Researcher: The target is a DUF4440 domain-containing protein from Hyphomicrobiales.

Target sequence: MYGSDEGQSSNKGEEAFMKSLAVTADKAATGSSAASEADRAKIEGALEAYEAALNASDTDKVMAVFASDGVFMAPNSPSAVGLDAVLGAYNGIFHAIAFDTELHVDEIVQVAADWAFVRTHSAGFVTVNATNDRVADANHELFVFRKDDDAWKIARYSFSSTNPPPR

Starting minibinder: ESERTREMKRITRERLRELNGDDDDDDEDEEIVEEFVSIMESVAEVVDDDNVWFVPFYVLPIFLRVRSR

Predicted starting complex, target first:
């Protein structure tokens, strides 16, 4: 019994560490629902502010919900990386089109105290400002949120169309 | 015609072919290219960053849906 304890002690230490990781994960999932609900509410509030900013063509309010190192990834375009690029991208977008859309949260998955990802879908209308023509538009979106100074900000954002291809 | 405008037209034609294929009316395609590039030129005048003026290119499919109505 004593002669094999060093081998078992090494295996027992690794096994105990792995079990501790599993227990910690279970406790985090179970014991943090109140913090998770407060964080969920703040993330939903940030998404509501983003939707309102889109519909108002308000670049300053868009920038208020983006992290300072945020990245915006529109389809068919290179990524807009960082504060100045995101600002320029939304200025350009709001010059070209106006939004009348609703953003619907499909899931919020908090993966750390200060990190979450959010899957959404949107449907509504856009107006091409040059022609004043209005067309239905629908997308699905992926947001990565980070909590900065107790405020949840968009760190990464990508979307793609759920409309049929044009013909 | 500036190098930026030429590049806008090249990109717009390429993406239009990807969306519609090669069997579309070439005259109508060029009208679409000219009209969309005019929009993008006005964007480039208000966006003071050569790295991001093209982000609104994502609206090309939206613009095509408008024209198909």
């Amino acid at each position: 019994m004593y002669g094999s304890d060093e081998g078992q002690s090494s295996n027992k230490g690794e096994e105990a560490f792995m079990k501790s990781l599993a227990v910690t994960a279970d406790k985090a999932a179970t014991g943090s629902s109140a913090a998770s609900e407060a964080d969920r509410a703040k993330i939903e509030g940030a998404l509501e502010a983003y939707e309102a900013a889109l519909n108002a063509s308000d670049t300053d309010k868009v920038m208020a919900v983006f992290a300072s190192d945020g990245v915006f990834m529109a389809p068919n375009s290179p990524s807009a990386v960082g504060l100045d690029a995101v600002l320029g991208a939304y200025n350009g977008i709001f010059h070209a089109i106006a939004f009348d859309t609703e953003l619907h949260v499909d899931e919020i998955v908090q993966v750390a105290a200060d990190w979450a990802f959010v899957r959404t879908h949107s449907a509504g209308f856009v107006t091409v400002n040059a022609t004043n023509d209005r067309v239905a538009d629908a997308n699905h979106e992926l947001f990565v949120f980070r909590k900065d100074d107790d405020a949840w900000k968009i760190a990464r954002y990508s979307f793609s169309s759920t409309n049929p291809p044009p013909r | 015609e500036s190098e930026r405008t030429r590049e806008m037209k090249r990109i717009t034609r390429e993406r239009l072919r990807e969306l519609n294929g090669d069997d579309d009316d070439d005259d109508e395609d060029e009208e679409i290219v000219e009209e969309f590039v005019s929009i993008m030129e006005s964007v480039a005048e208000v966006v003071d960053d050569d790295n991001v003026w093209f982000v609104p290119f994502y609206v090309l499919p939206i613009f095509l849906r408008v024209r198909s109505r």

All structures and binding changes here are computed, and none is confirmed by measurement.

Should the binder edits V to S at position 43, V to Y at 52 and V to K at 66 go into affinity maturation?

Modeller: No; they are predicted to undermine binding. S43 loses target G92, Y52 leaves target A85 and G88, and K66 gives up target V135 while gaining a salt bridge to D133. Lost nonpolar contact may outweigh that bridge, but no single edit can be blamed. The start remains the reference.

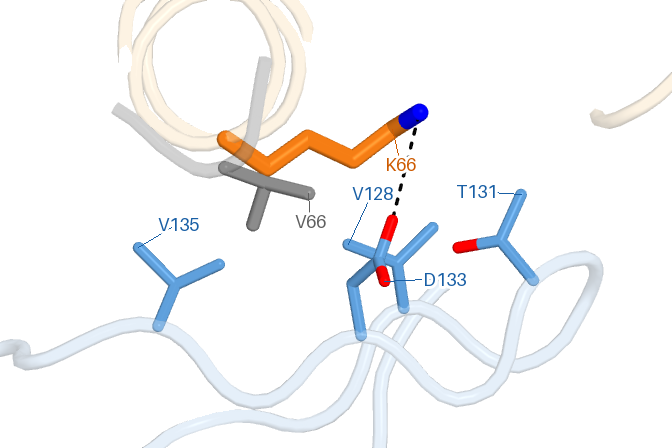
V to K at 66 near target V128, T131, D133 and V135, with the old side chain gray, the new orange and the target blue. Each close-up shows one of several predicted models, with close polar atoms joined by dashes; the discussion ignores those that don't recur across predictions.

Researcher: With F to I at position 63, is binding tightened or loosened?

Modeller: Seemingly neither, in the prediction. F63, in the third helix, only grazes target V128, and I63 makes no lasting contact, so there is probably little to lose. We keep the reference.

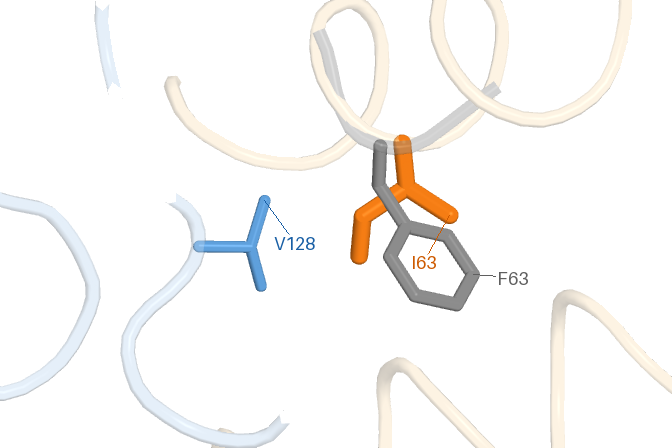
F to I at 63 beside target V128.

Researcher: Relative to the reference, does F to I at position 54 give a tighter or looser binder?

Modeller: Much tighter, as modelled. F54 rests on target P78, whereas I54 meets A80 and A85 and hydrogen-bonds through its backbone to S77. Binder N51 also gains a hydrogen bond to the target's D84 backbone. The smaller, branched side chain may seat the third helix better against these alanines. This becomes the reference.

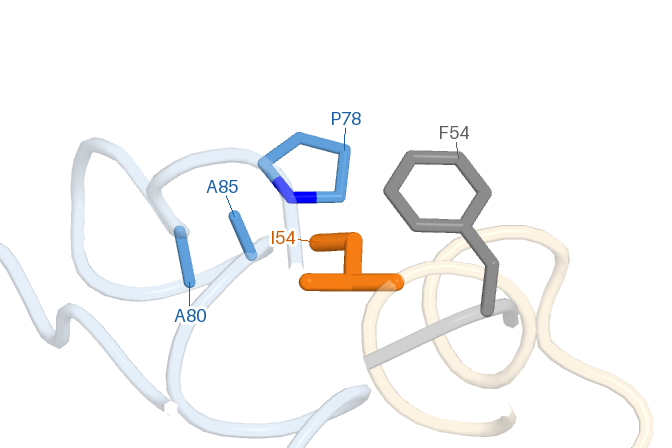
F to I at 54 with target P78, A80 and A85.

Researcher: Predict how V to Q at position 47 shifts affinity.

Modeller: Downward; predicted affinity drops sharply. This second-helix residue keeps target N91 and H95 and adds a hydrogen bond to H95, but binder I54 loses target A80 and A85. The longer polar side chain may displace the binder, so we leave it out.

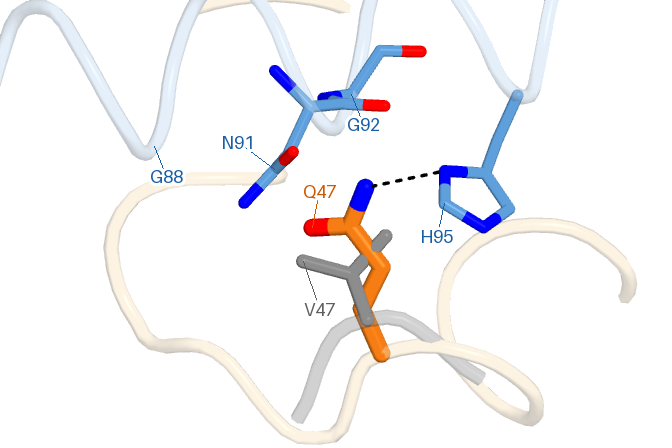
V to Q at 47 with target G88, N91, G92 and H95.

Researcher: Should we take forward E to Q at position 35, V to T at 46 and Y to R at 58?

Modeller: No; expected binding falls steeply, and the complex cannot be placed reliably. In the reference, E35 skims target T131, V46 leans on H95, and Y58 nestles among A74, P75, I93, I97 and F159. A charge in that nonpolar pocket is a plausible culprit, though it isn't isolated.

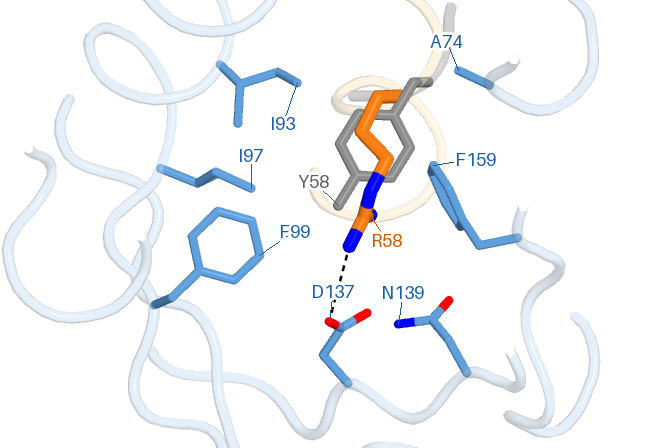
Y to R at 58 with target A74, I93, I97 and F159 among the surrounding residues.

Researcher: Does D to K at position 49 tighten or loosen binding?

Modeller: It loosens it greatly, by the look of the model, so D49 stays. This loop residue only brushes target D84 and G88, and lysine finds no stable partner. Binder V47 loses target N91 and H95, and N51 loses its D84 hydrogen bond, suggesting an indirect effect through the loop's shape.

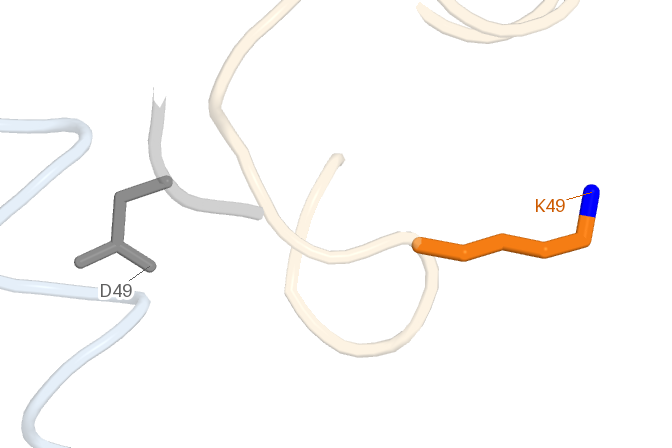
D to K at 49, with the old binder overlaid on the new pose and no target residue close enough to draw.

Researcher: Is the variant with R to H at position 65 tighter or looser than the reference?

Modeller: Far looser in the prediction, with no dependable pose. R65, in the third helix, touches target V135, hydrogen-bonds to the A136 backbone and forms a salt bridge with D137. Histidine is shorter and mostly neutral, so it probably cannot replace those links. Arginine stays.

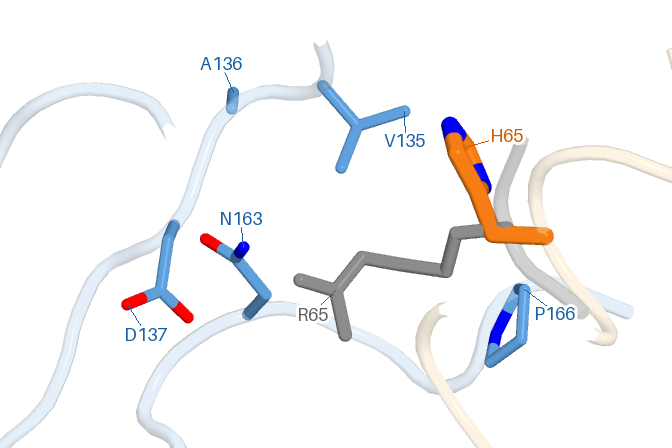
R to H at 65 near target V135, A136 and D137.

Researcher: Which way does affinity move with Y to F at position 58, I to V at 62 and R to L at 65?

Modeller: Likely far downward, and the modelled placement is uncertain. The edits remove Y58's hydroxyl, shorten the side chain lying against target I97 and V126, and remove the charge paired with D137. Losing R65 may suffice, given the histidine result. None is kept.

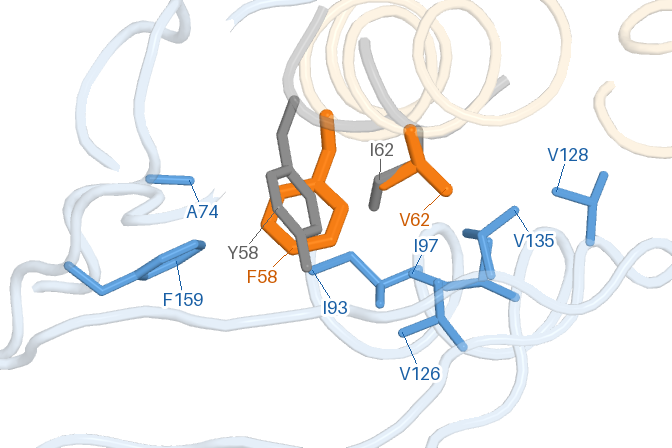
Y to F at 58 and I to V at 62 near target I93, I97, V126 and F159.

Researcher: Do L to I at position 19, E to K at 45 and V to T at 55 belong in the maturation round?

Modeller: Yes; together they are predicted to boost binding. I19, in the first helix, gains contact with target P166, while position 45 has no persistent partner either way. T55 keeps target I93 but drops A89 and G92, and I54 loses its S77 hydrogen bond. These contacts don't clearly explain the gain. All three enter the new reference.

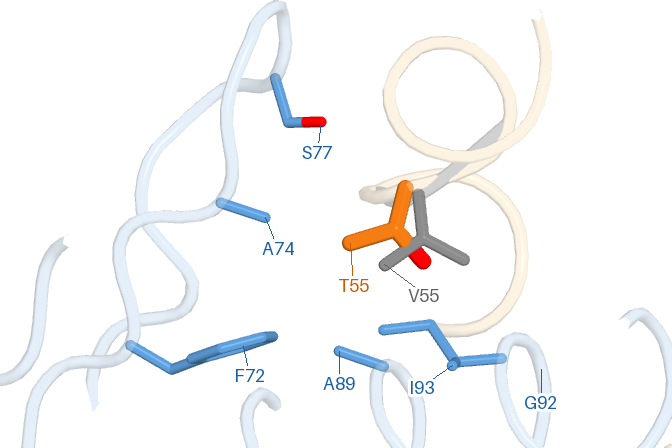
V to T at 55 near target A89, G92 and I93.

Researcher: With F to N at position 57, is binding tightened or loosened?

Modeller: Loosened considerably, going by the model. F57 lies against the target's loop residue N76. Asparagine keeps that contact and adds a hydrogen bond to its backbone, but binder N51 loses target D84 and G88, and V52 loses G92. The swap seems to shift the start of the third helix, and we keep F57.

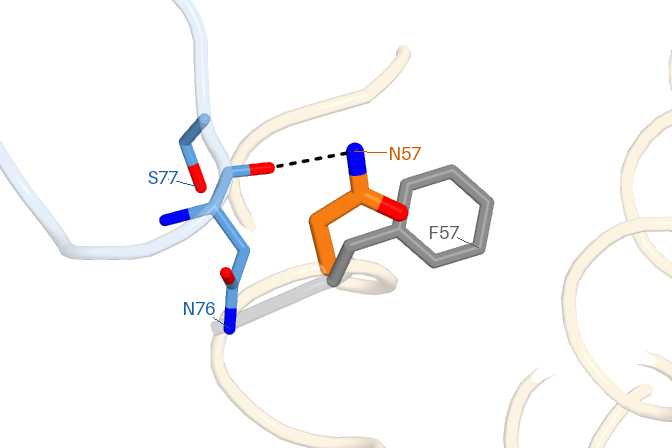
F to N at 57 with target N76 and S77.

Researcher: Against the reference, is a design with E to K at position 35, F to N at 57 and Y to V at 58 tighter or looser?

Modeller: Looser, as computed, so it is set aside. K35 still only skims target T131, N57 again bonds to N76, and V58 retains just I93 from tyrosine's pocket. Oddly, the drop is smaller than with N57 alone, which the contacts don't explain.

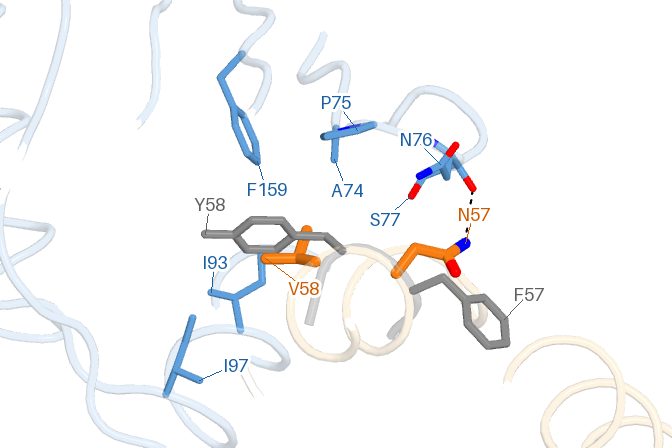
Y to V at 58 and F to N at 57 near target N76, I93, I97 and F159.

Researcher: Predict the shift from S to E at position 42, F to N at 57 and V to I at 66.

Modeller: Downward; affinity likely drops a long way. E42 newly grazes target H95, and I66 keeps valine's partners. N57 bonds to target N76, with the same losses at binder N51 and V52 as when it acts alone, which could account for the result. The reference holds.

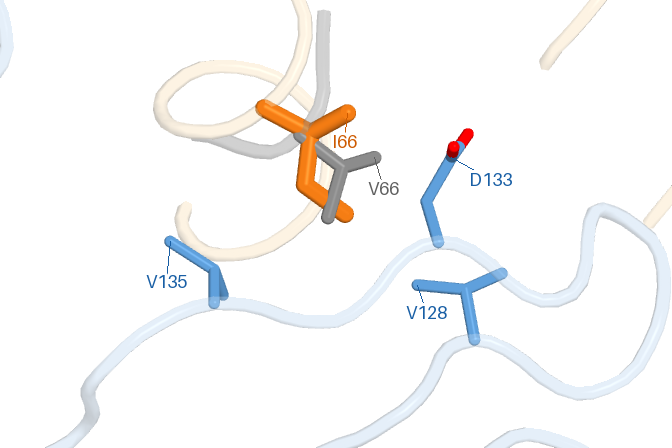
V to I at 66 with target V128, D133 and V135.

Researcher: Should V to I at position 66 go forward on its own?

Modeller: No; it seems to undermine predicted binding badly. Both residues touch target V128, D133 and V135, but binder I62 loses target I97. Perhaps the extra carbon crowds a snug site, though the contacts explain little of so large a drop.

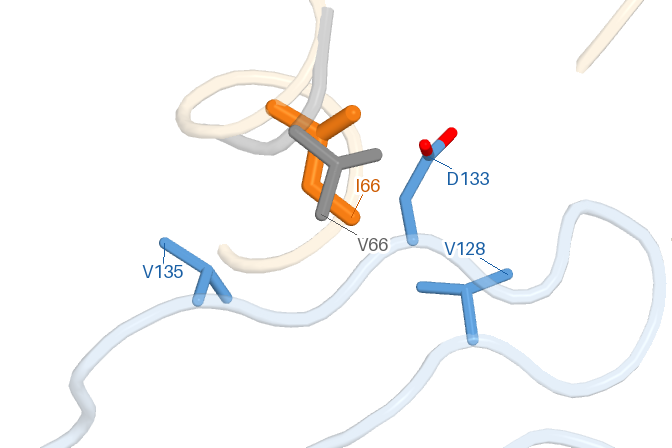
The lone V to I edit at 66 among target V128, D133 and V135.

Researcher: Does N to S at position 51 tighten or loosen binding?

Modeller: The prediction is much looser, so N51 stays. Early in the third helix, it hydrogen-bonds to the target's D84 backbone and sits against A85 and G88. Serine merely brushes target N91, and binder I54 loses A80 and A85. Serine is probably too short to anchor this end.

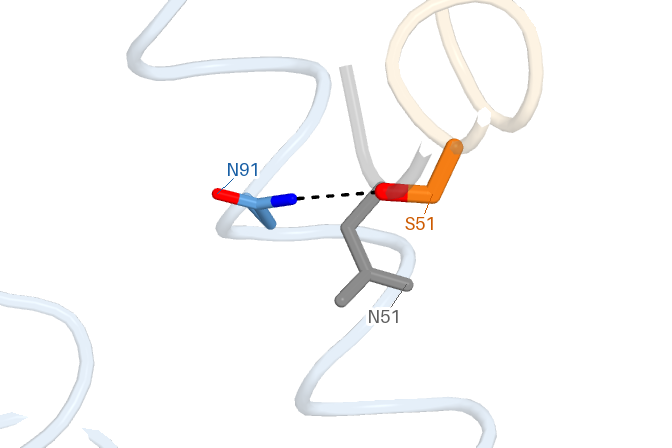
N to S at 51 near target N91, with the old binder overlaid on the new pose.

Researcher: Is binding tighter or looser than the reference with N to D at position 20, N to W at 51 and P to V at 61?

Modeller: Much looser, in the model. D20 gains a glancing contact with target P166, and position 61 only skims N76 either way. W51 covers target D84, A85 and G88 without the hydrogen bond, suggesting that bulk cannot replace it, though the other edits may contribute. We keep none.

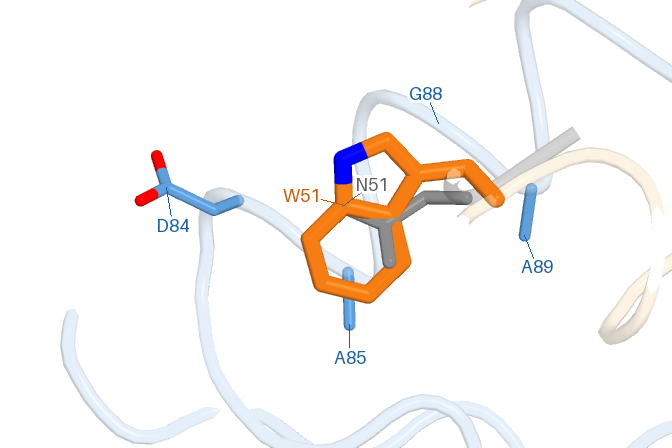
N to W at 51 with target D84, A85, G88 and A89.

Researcher: Predict the direction for S to A at position 38, N to S at 51 and T to V at 55.

Modeller: Downward; expected affinity falls heavily, and the reference stands. Position 38 stays clear of the target, S51 loses asparagine's contacts, and V55 trades target I93 for S77 and A89. Serine 51 alone gives a large drop, so this says little about position 55.

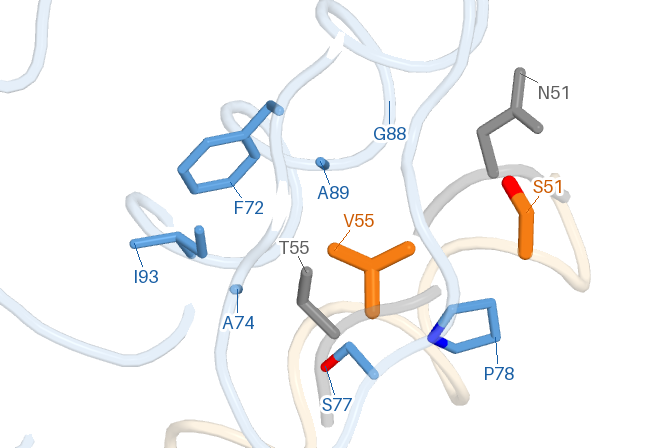
T to V at 55 and N to S at 51 near target S77, G88, A89 and I93.

Researcher: Which design is best overall?

Modeller: The one carrying I19, K45, I54 and T55, predicted to bind far better than the start, with a confidently modelled interface.

Final sequence: ESERTREMKRITRERLREINGDDDDDDEDEEIVEEFVSIMESVAKVVDDDNVWITPFYVLPIFLRVRSR

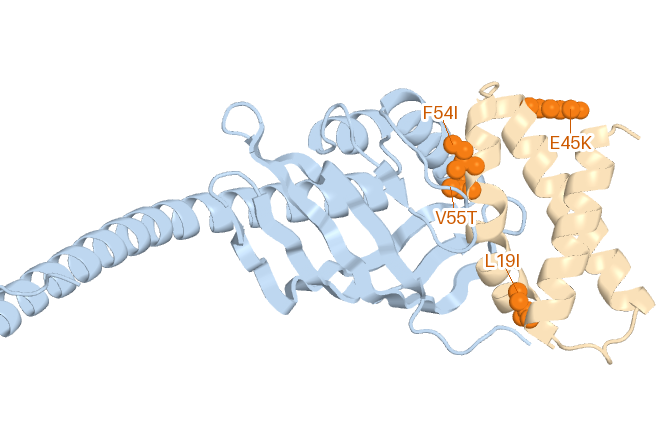
The final complex, with the target pale blue, the binder pale orange and side chains changed from the start as orange spheres.

Researcher: What does this target want from a binder?

Modeller: The predictions favor a largely nonpolar face with a few well-placed polar links. In the third helix, that means isoleucine at 54 against target P78, A80 and A85, phenylalanine at 57 on N76, and valine at 66 by V128 and V135. Y58 fills the pocket around target I93 and F159, and I62 meets I97 and V126, though neither is edited alone. The second helix sets valines 43, 46 and 47 around target H95.

The favored polar links are N51 to the target's D84 backbone and R65 to D137. The predictions argue against shortening either, enlarging V66, putting lysine at loop position 49, or trading the nonpolar side chains at 47 and 57 for amides, even when that adds a hydrogen bond.